A binder for this C-type lectin domain-containing protein from the fish Neogobius melanostomus faces a chemical problem. The site mixes greasy side chains, on a helix and nearby strands, with charged lysines, so the binder must shield the former from water while accommodating the latter. All structures and binding effects described here are predicted by computation and have not been measured.

The target sequence: MSDTENKNGNVSFYKVYVNICFPLYMILAFFTKMFEINKVIKLSKFITNWNFVNGSFYLSDTSMLSWKNSRQYCLDRGADLIIINSPEEQEFAMTFGERSWIGLTDAQQEGVWRWVDGSPLTTSFWFPDEPNNDKGNEDCVEVIRSKAKHANWNDLPCDDLRKVICEKTL

The starting binder, a 66-residue minibinder: MPPFSRSSRRERSRRLRRLIQQLFRFIAEYRRDNDSDSDETTVEAIAAFLAMLSGRDTDLLDSLLA

Predicted complex (target, then binder):
């Protein structure tokens, strides 16, 4: 740390390189290390906040939101509303709350139900006599835990407030 | 690298799923070996796991966080 400069004011080229080049290298190494640490932190938060089940990550929140706001909540987090493809996923979806939105809508074309990824409805768990074709403003779908687990989907107005379930499929 | 083909995208998805399953298994084993479920132990497990990954697998995990 003390200056070892020569008597005649000569500054060693080694000292110039060490005082300029080495600090720049150390700064670069520091930022590289910070990026690695940041990745560990982001992955840790993701893993601890999301539930990993059968190849997908799931996240819910205690807030009650409209279908559109629920979808946006998920999109903001790199996910979308849950798509239910199996009885196992159906049962898992019910663990998040009493009444939750699912990623199913017929808003694009009345009576044509599509998942948020554009795929058509195949496996379904409608409550008896649902969906009701007679109402043009019930374009969104909820799952209701307290109903029969194989028949508990209900269509309702998208502006109603329900719990959100996000899914990020790998 | 065929970055935008449908089959290439499915292959990347399978690799990412397997990598995530390996990560969760590694975390579980690390917690058991250290008799700890703390957040600090989980962070340590993740750091150790990432240090063992190839650059290709590291890039794959980055896509999960994007």
């Amino acid at each position: 740390m003390s200056d070892t400069e020569n008597k005649n004011g000569n500054v060693s080229f080694y000292k110039v390189y060490v005082n300029i080049c080495f600090p720049l290298y150390m700064i670069l190494a520091f930022f590289t290390k910070m990026f690695e640490i940041n990745k560990v932190i982001k992955l840790s938060k993701f893993i601890t906040n999301w539930n990993f089940v059968n190849g997908s990550f799931y996240l819910s929140d205690t807030s009650m939101l409209s279908w559109k706001n629920s979808r946006q909540y998920c999109l903001d987090r790199g996910a979308d509303l849950i798509i239910i493809n199996s009885p196992e996923e159906q049962e898992f979806a019910m663990t998040f709350g009493e009444r939750s939105w699912i990623g199913l809508t017929d808003a694009q074309q009345e009576g044509v139900w599509r998942w948020v990824d554009g795929s058509p409805l195949t496996t379904s768990f409608w409550f008896p006599d649902e969906p009701n074709n007679d109402k043009g403003n019930e374009d969104c779908v909820e799952v209701i835990r307290s109903k029969a687990k194989h028949a508990n989907w209900n269509d309702l107005p998208c502006d109603d407030l329900r719990k959100v379930i996000c899914e990020k499929t790998l | 690298m065929p970055p935008f083909s449908r089959s290439s995208r499915r292959e990347r998805s399978r690799r990412l799923r397997r990598l995530i399953q390996q990560l969760f298994r590694f975390i579980a084993e690390y917690r058991r070996d250290n008799d700890s479920d703390s957040d600090e132990t989980t962070v340590e497990a993740i750091a150790a796991f990432l240090a063992m990954l190839s650059g290709r697998d590291t890039d794959l995990l980055d896509s999960l966080l994007a």

Every mutation is in the binder. Each mutant is compared with the reference, the best design so far, which at first is the starting binder.

Should I expect L to T at position 64 to leave binding intact, or change it? Predicted binding becomes far worse. The leucine, in the binder's third helix, rests against the target's F46, F57 and K168, and with threonine the complex can no longer be modelled reliably. A short, polar side chain probably cannot cover those aromatic rings. The leucine stays.

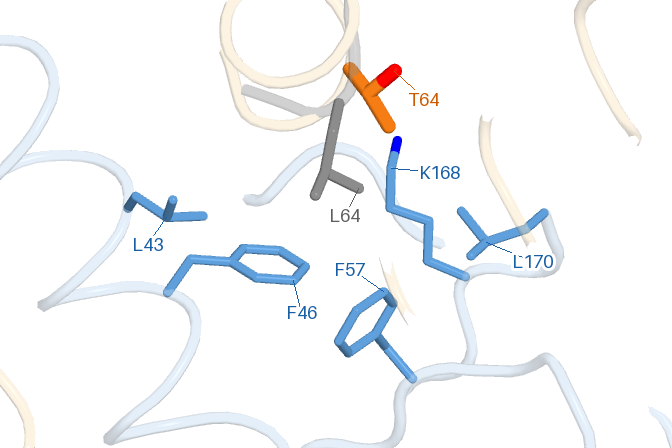
L to T at position 64 near the target's F46, F57 and K168, with the old side chain gray, the new one orange and target residues blue. Here and below, any dashes link polar atoms that lie close in one sampled model; the text counts only contacts that most of the models share.

How does L to K at position 16 affect recognition of the target? Predicted recognition suffers. This first-helix leucine lies against the target's L170, which lysine only grazes. The binder's S13 also loses its hydrogen bond to the L170 backbone, and gains elsewhere do not compensate. A charge beside this nonpolar contact may unsettle the region, so the reference is unchanged.

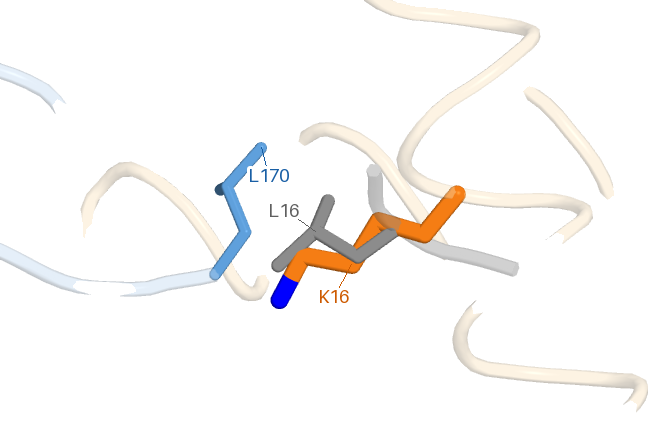
L to K at position 16 beside the target's L170.

Should I worry that R to E at position 17 might wreck binding? No, the prediction is about the same. Glutamate gives up the arginine's hydrogen bond to the target's L170 backbone but still touches G55 and L170. That bond seems dispensable, though without a gain the mutation is not kept.

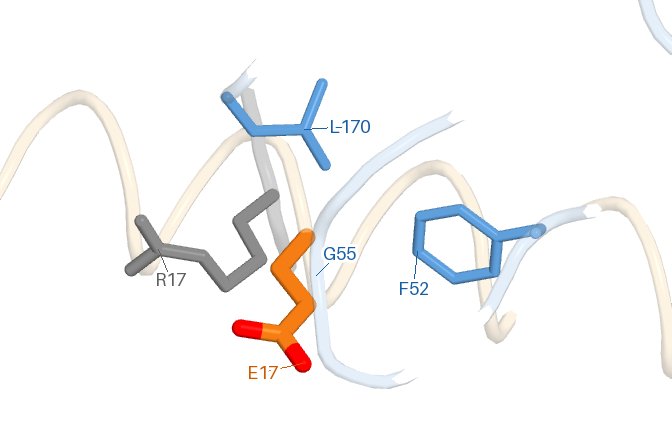
R to E at position 17 with the target's F52, G55 and L170.

Does L to A at position 50 improve recognition? No, computed recognition is essentially unaffected. The second-helix leucine meets the target's K39, V40 and L43, whereas alanine makes no lasting contact, and the binder's L23 loses touch with L43. The contacts do not explain why this costs so little. The reference stands.

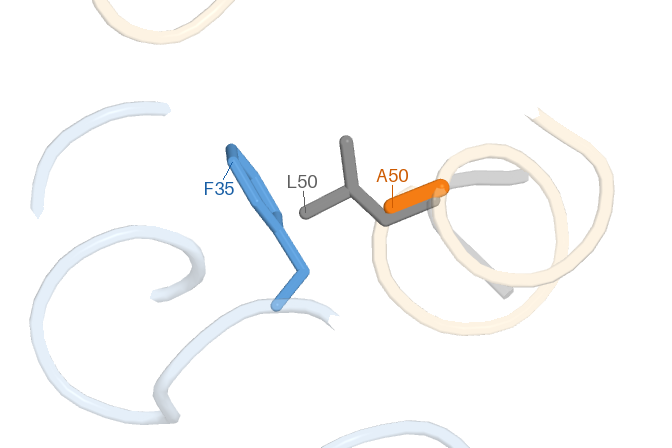
L to A at position 50 with the target's F35, the old binder laid onto the new pose.

Is I to V at position 46, together with A to D at position 66, a good idea? Yes, predicted affinity rises, and this mutant becomes the reference. In the second helix, the smaller valine keeps the isoleucine's partners, the target's V40, L43 and S44. At the binder's tail, aspartate brushes the target's K168, where alanine had no stable contact. Meanwhile the binder's L16 and L50 lose touch with the target's L170 and K39, respectively. A better fit or a charge attraction could be responsible, but neither mutation is tested alone.

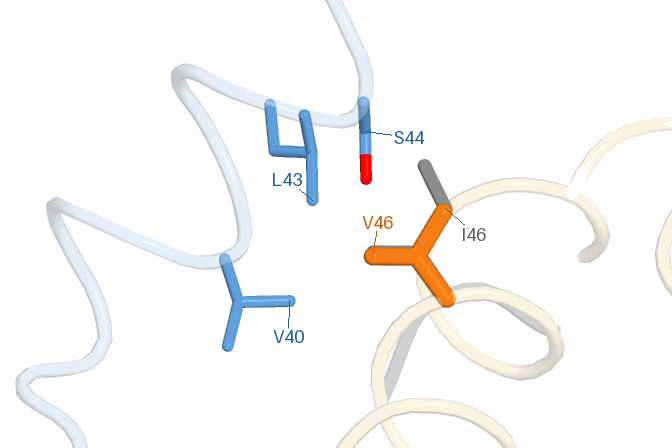
I to V at position 46 with the target's V40, L43 and S44, the old binder laid onto the new pose.

Will F to Q at position 24 change binding? The model leaves it about intact. The first-helix phenylalanine sits against the target's I47, F52 and F57, while glutamine merely skims I47 and F52. The binder's L16 and R17 pick up contacts with the target's L170 and F52, which may offset this and other losses. The mutation is not adopted.

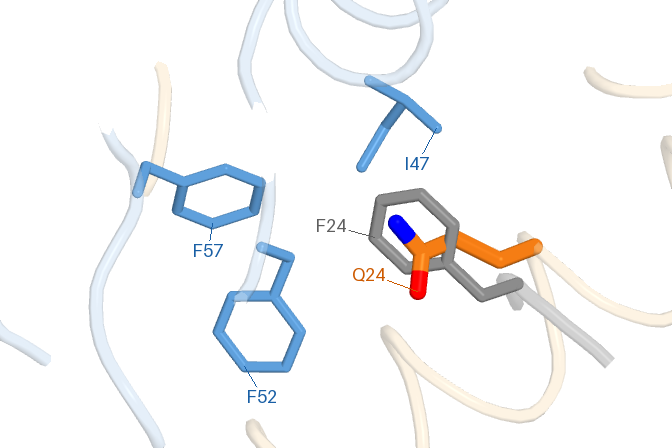
F to Q at position 24 facing the target's I47, F52 and F57.

What does T to Y at position 42 do to recognition? It looks essentially the same in the prediction. Threonine, in the second helix, hardly reaches the target's S44 and T48, while tyrosine leans on I47. Extra nonpolar contact here apparently adds little, and threonine remains.

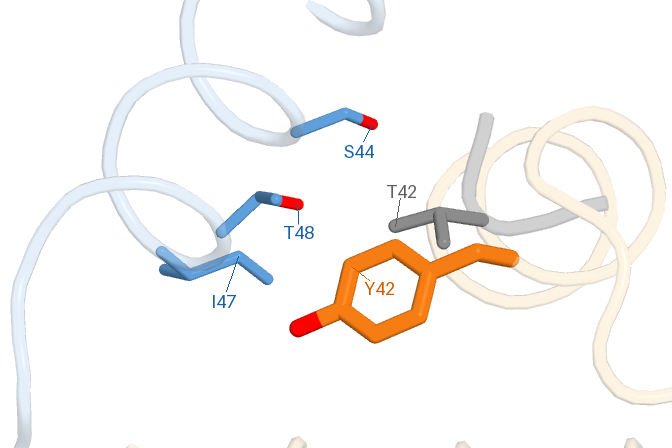
T to Y at position 42 near the target's S44, I47 and T48.

Is there reason to fear D to Y at position 62? No, it is expected to enhance binding, and the mutant becomes the reference. The third-helix aspartate forms a salt bridge with the target's K39. Tyrosine gives that up but lies against both K39 and L43. An exposed salt bridge is often worth little, because water competes for both charges, and a ring covering the lysine's carbon chain and the leucine plausibly offers more.

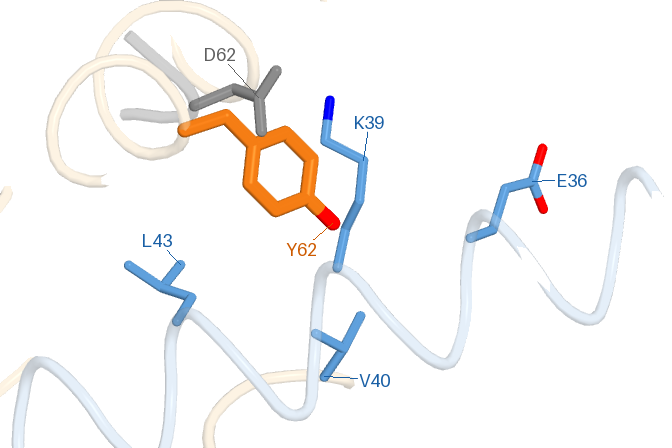
D to Y at position 62 with the target's E36, K39, V40 and L43.

Does R to E at position 17 improve recognition in this new reference? No, predicted recognition is unaffected. Arginine's contact and hydrogen bond with the target's L170 give way to a glutamate contact with F52. The position again seems indifferent to charge, and arginine stays.

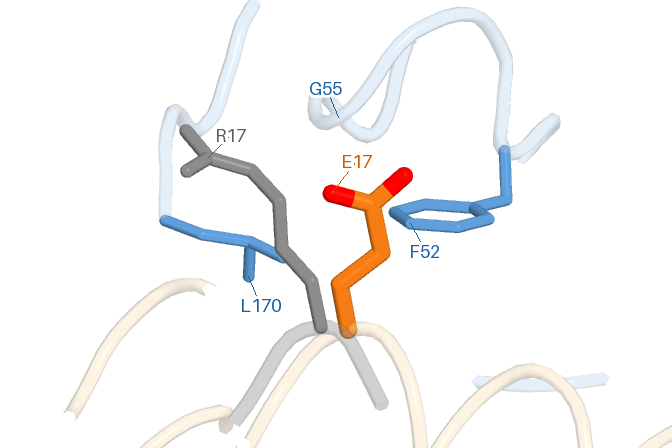
R to E at position 17 near the target's F52, G55 and L170.

Is it wise to combine S to R at position 13 with R to E at position 17? It makes little difference, as modelled binding holds steady. In the first helix, R13 preserves the serine's hydrogen bond to the target's L170 backbone and adds contact with that residue. E17 still touches L170 but lacks the arginine's hydrogen bond. Neither mutation is carried forward.

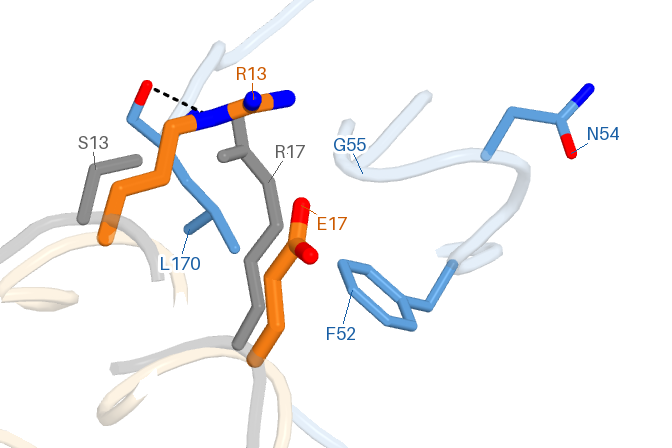
S to R at position 13 and R to E at position 17 with the target's F52, N54, G55 and L170.

Should I expect F to I at position 24 to alter binding? It is predicted to stay much the same. Isoleucine keeps the target's F52 but lets go of I47 and F57. The binder's R17 gains contact with F52, and its S13 loses the hydrogen bond to the target's L170. As with glutamine, the aromatic ring seems replaceable, but the reference does not change.

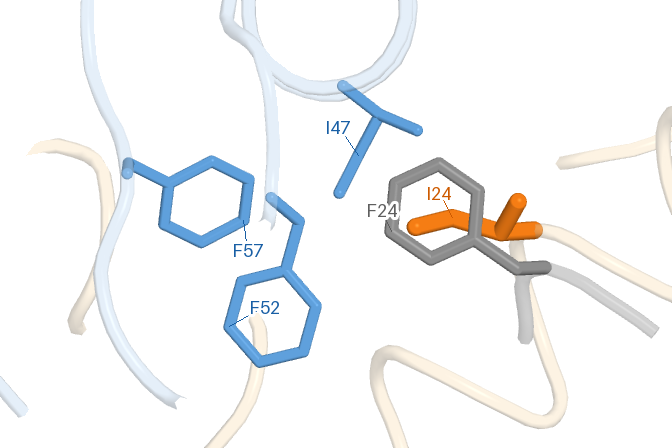
F to I at position 24 opposite the target's I47, F52 and F57.

How does recognition respond to S to R at position 13 plus V to A at position 43? Computed recognition hardly moves. This time R13 touches the target's L170 without the serine's hydrogen bond. In the second helix, the valine's contact with the target's I41 is replaced by a backbone hydrogen bond from alanine to S44. These exchanges may be minor or may cancel, and neither mutation is kept.

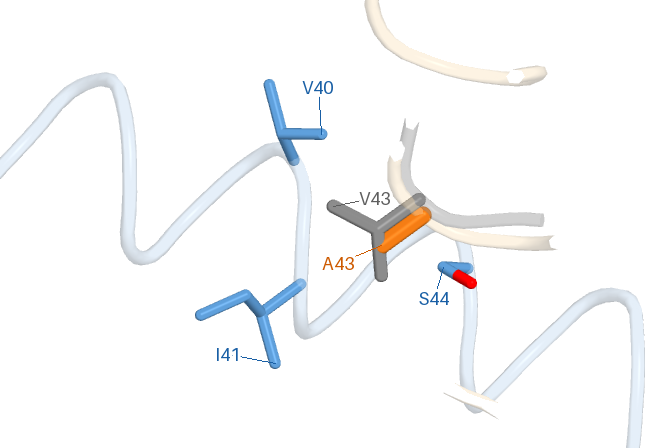
V to A at position 43 with the target's V40, I41 and S44.

Should I be worried about L to R at position 23? Yes, binding is predicted to worsen greatly. Arginine touches the target's I47, as this first-helix leucine does, but the surroundings shift. The binder's F24 and V46 lose the target's F57 and L43, respectively, while its R17 and L64 gain contacts. The likely cost is forcing a charge into a greasy region, away from water. Leucine is retained.

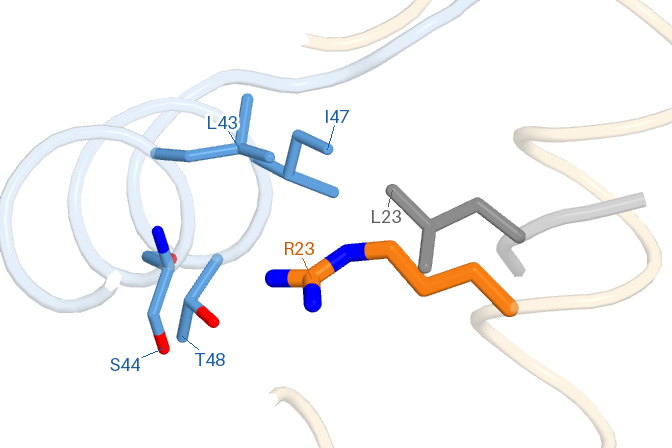
L to R at position 23 with the target's L43, S44, I47 and T48.

Does Q to E at position 21 give better recognition? No, the prediction is nearly unchanged. Either side chain, on the first helix, makes only glancing contact with the target's F52, so the added charge probably stays in water. Glutamine remains.

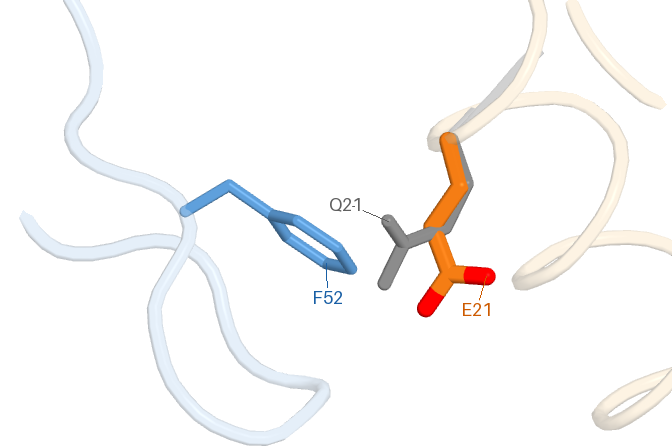
Q to E at position 21 near the target's F52.

Is I to M at position 20, with V to F at position 46, a good idea or a bad one? A bad one, as predicted binding drops sharply. In the first helix, methionine keeps the target's F52 and F57 but swaps L170 for I47. Phenylalanine keeps the target's L43 and S44 but swaps V40 for I47. The binder's L50 and L65 lose the target's L43 and F46, respectively. Crowding around I47 is plausible, though neither mutation can be blamed alone, and both are dropped.

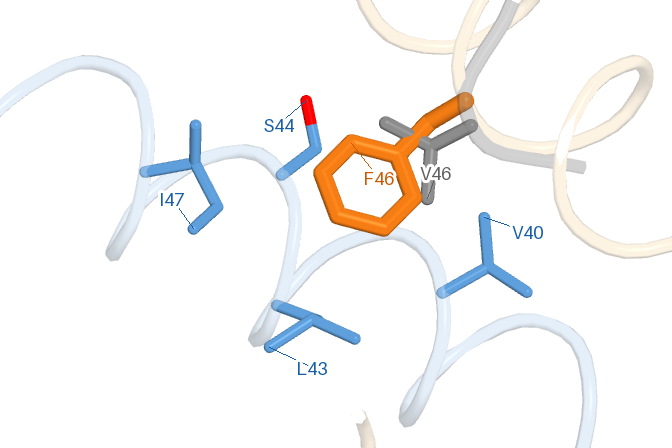
V to F at position 46 with the target's V40, L43, S44 and I47.

Will Y to M at position 62 leave binding intact? No, the predicted change is for the worse. Methionine meets the same target residues, K39 and L43. Other binder residues gain contacts along that target helix, while the binder's S13 loses its hydrogen bond to the target's L170. The contacts give no clear explanation, but a flat, rigid ring may cover this surface better than a flexible chain. Tyrosine stays.

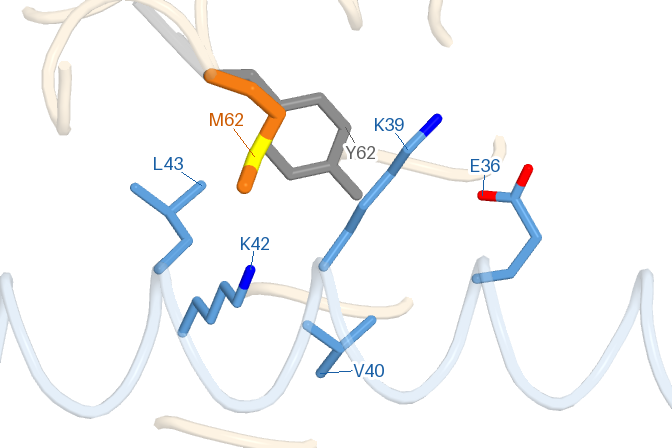
Y to M at position 62 with the target's E36, K39, V40, K42 and L43.

The best design overall carries I to V at position 46, D to Y at position 62 and A to D at position 66. It is predicted to bind far better than the starting binder, with a confidently modelled interface in which its D66 makes a backbone hydrogen bond with the target's K168.

The final sequence: MPPFSRSSRRERSRRLRRLIQQLFRFIAEYRRDNDSDSDETTVEAVAAFLAMLSGRDTDLLYSLLD

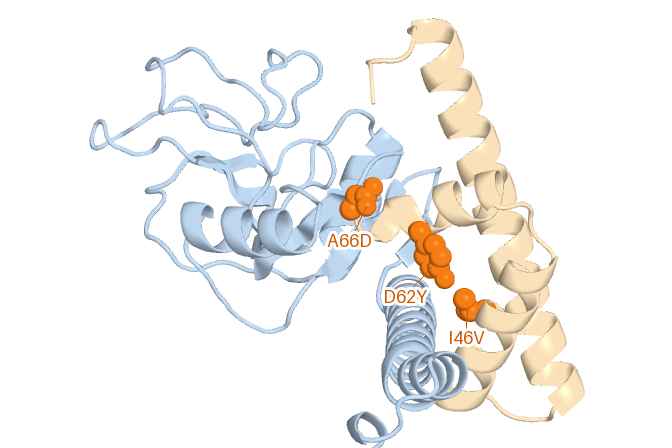
The whole final complex, with the target pale blue, the binder pale orange and the side chains that differ from the start as orange spheres.

For this target, the predictions favor nonpolar cover over its L43, F46, I47, F52 and F57. On the binder, that means leucine at position 64 against the aromatic rings, leucine at 23 against I47, and tyrosine at 62 across K39 and L43 in preference to aspartate or methionine. Valine at 46 and aspartate at 66 are favored as a pair. The binder's I20 and L65 also sit in the interface, though neither is tested alone. Binder positions 13, 17, 21, 24, 42, 43 and 50 tolerate the substitutions tried. The predictions argue against a positive charge at 16 or 23, a small polar side chain at 64, and methionine at 20 combined with phenylalanine at 46.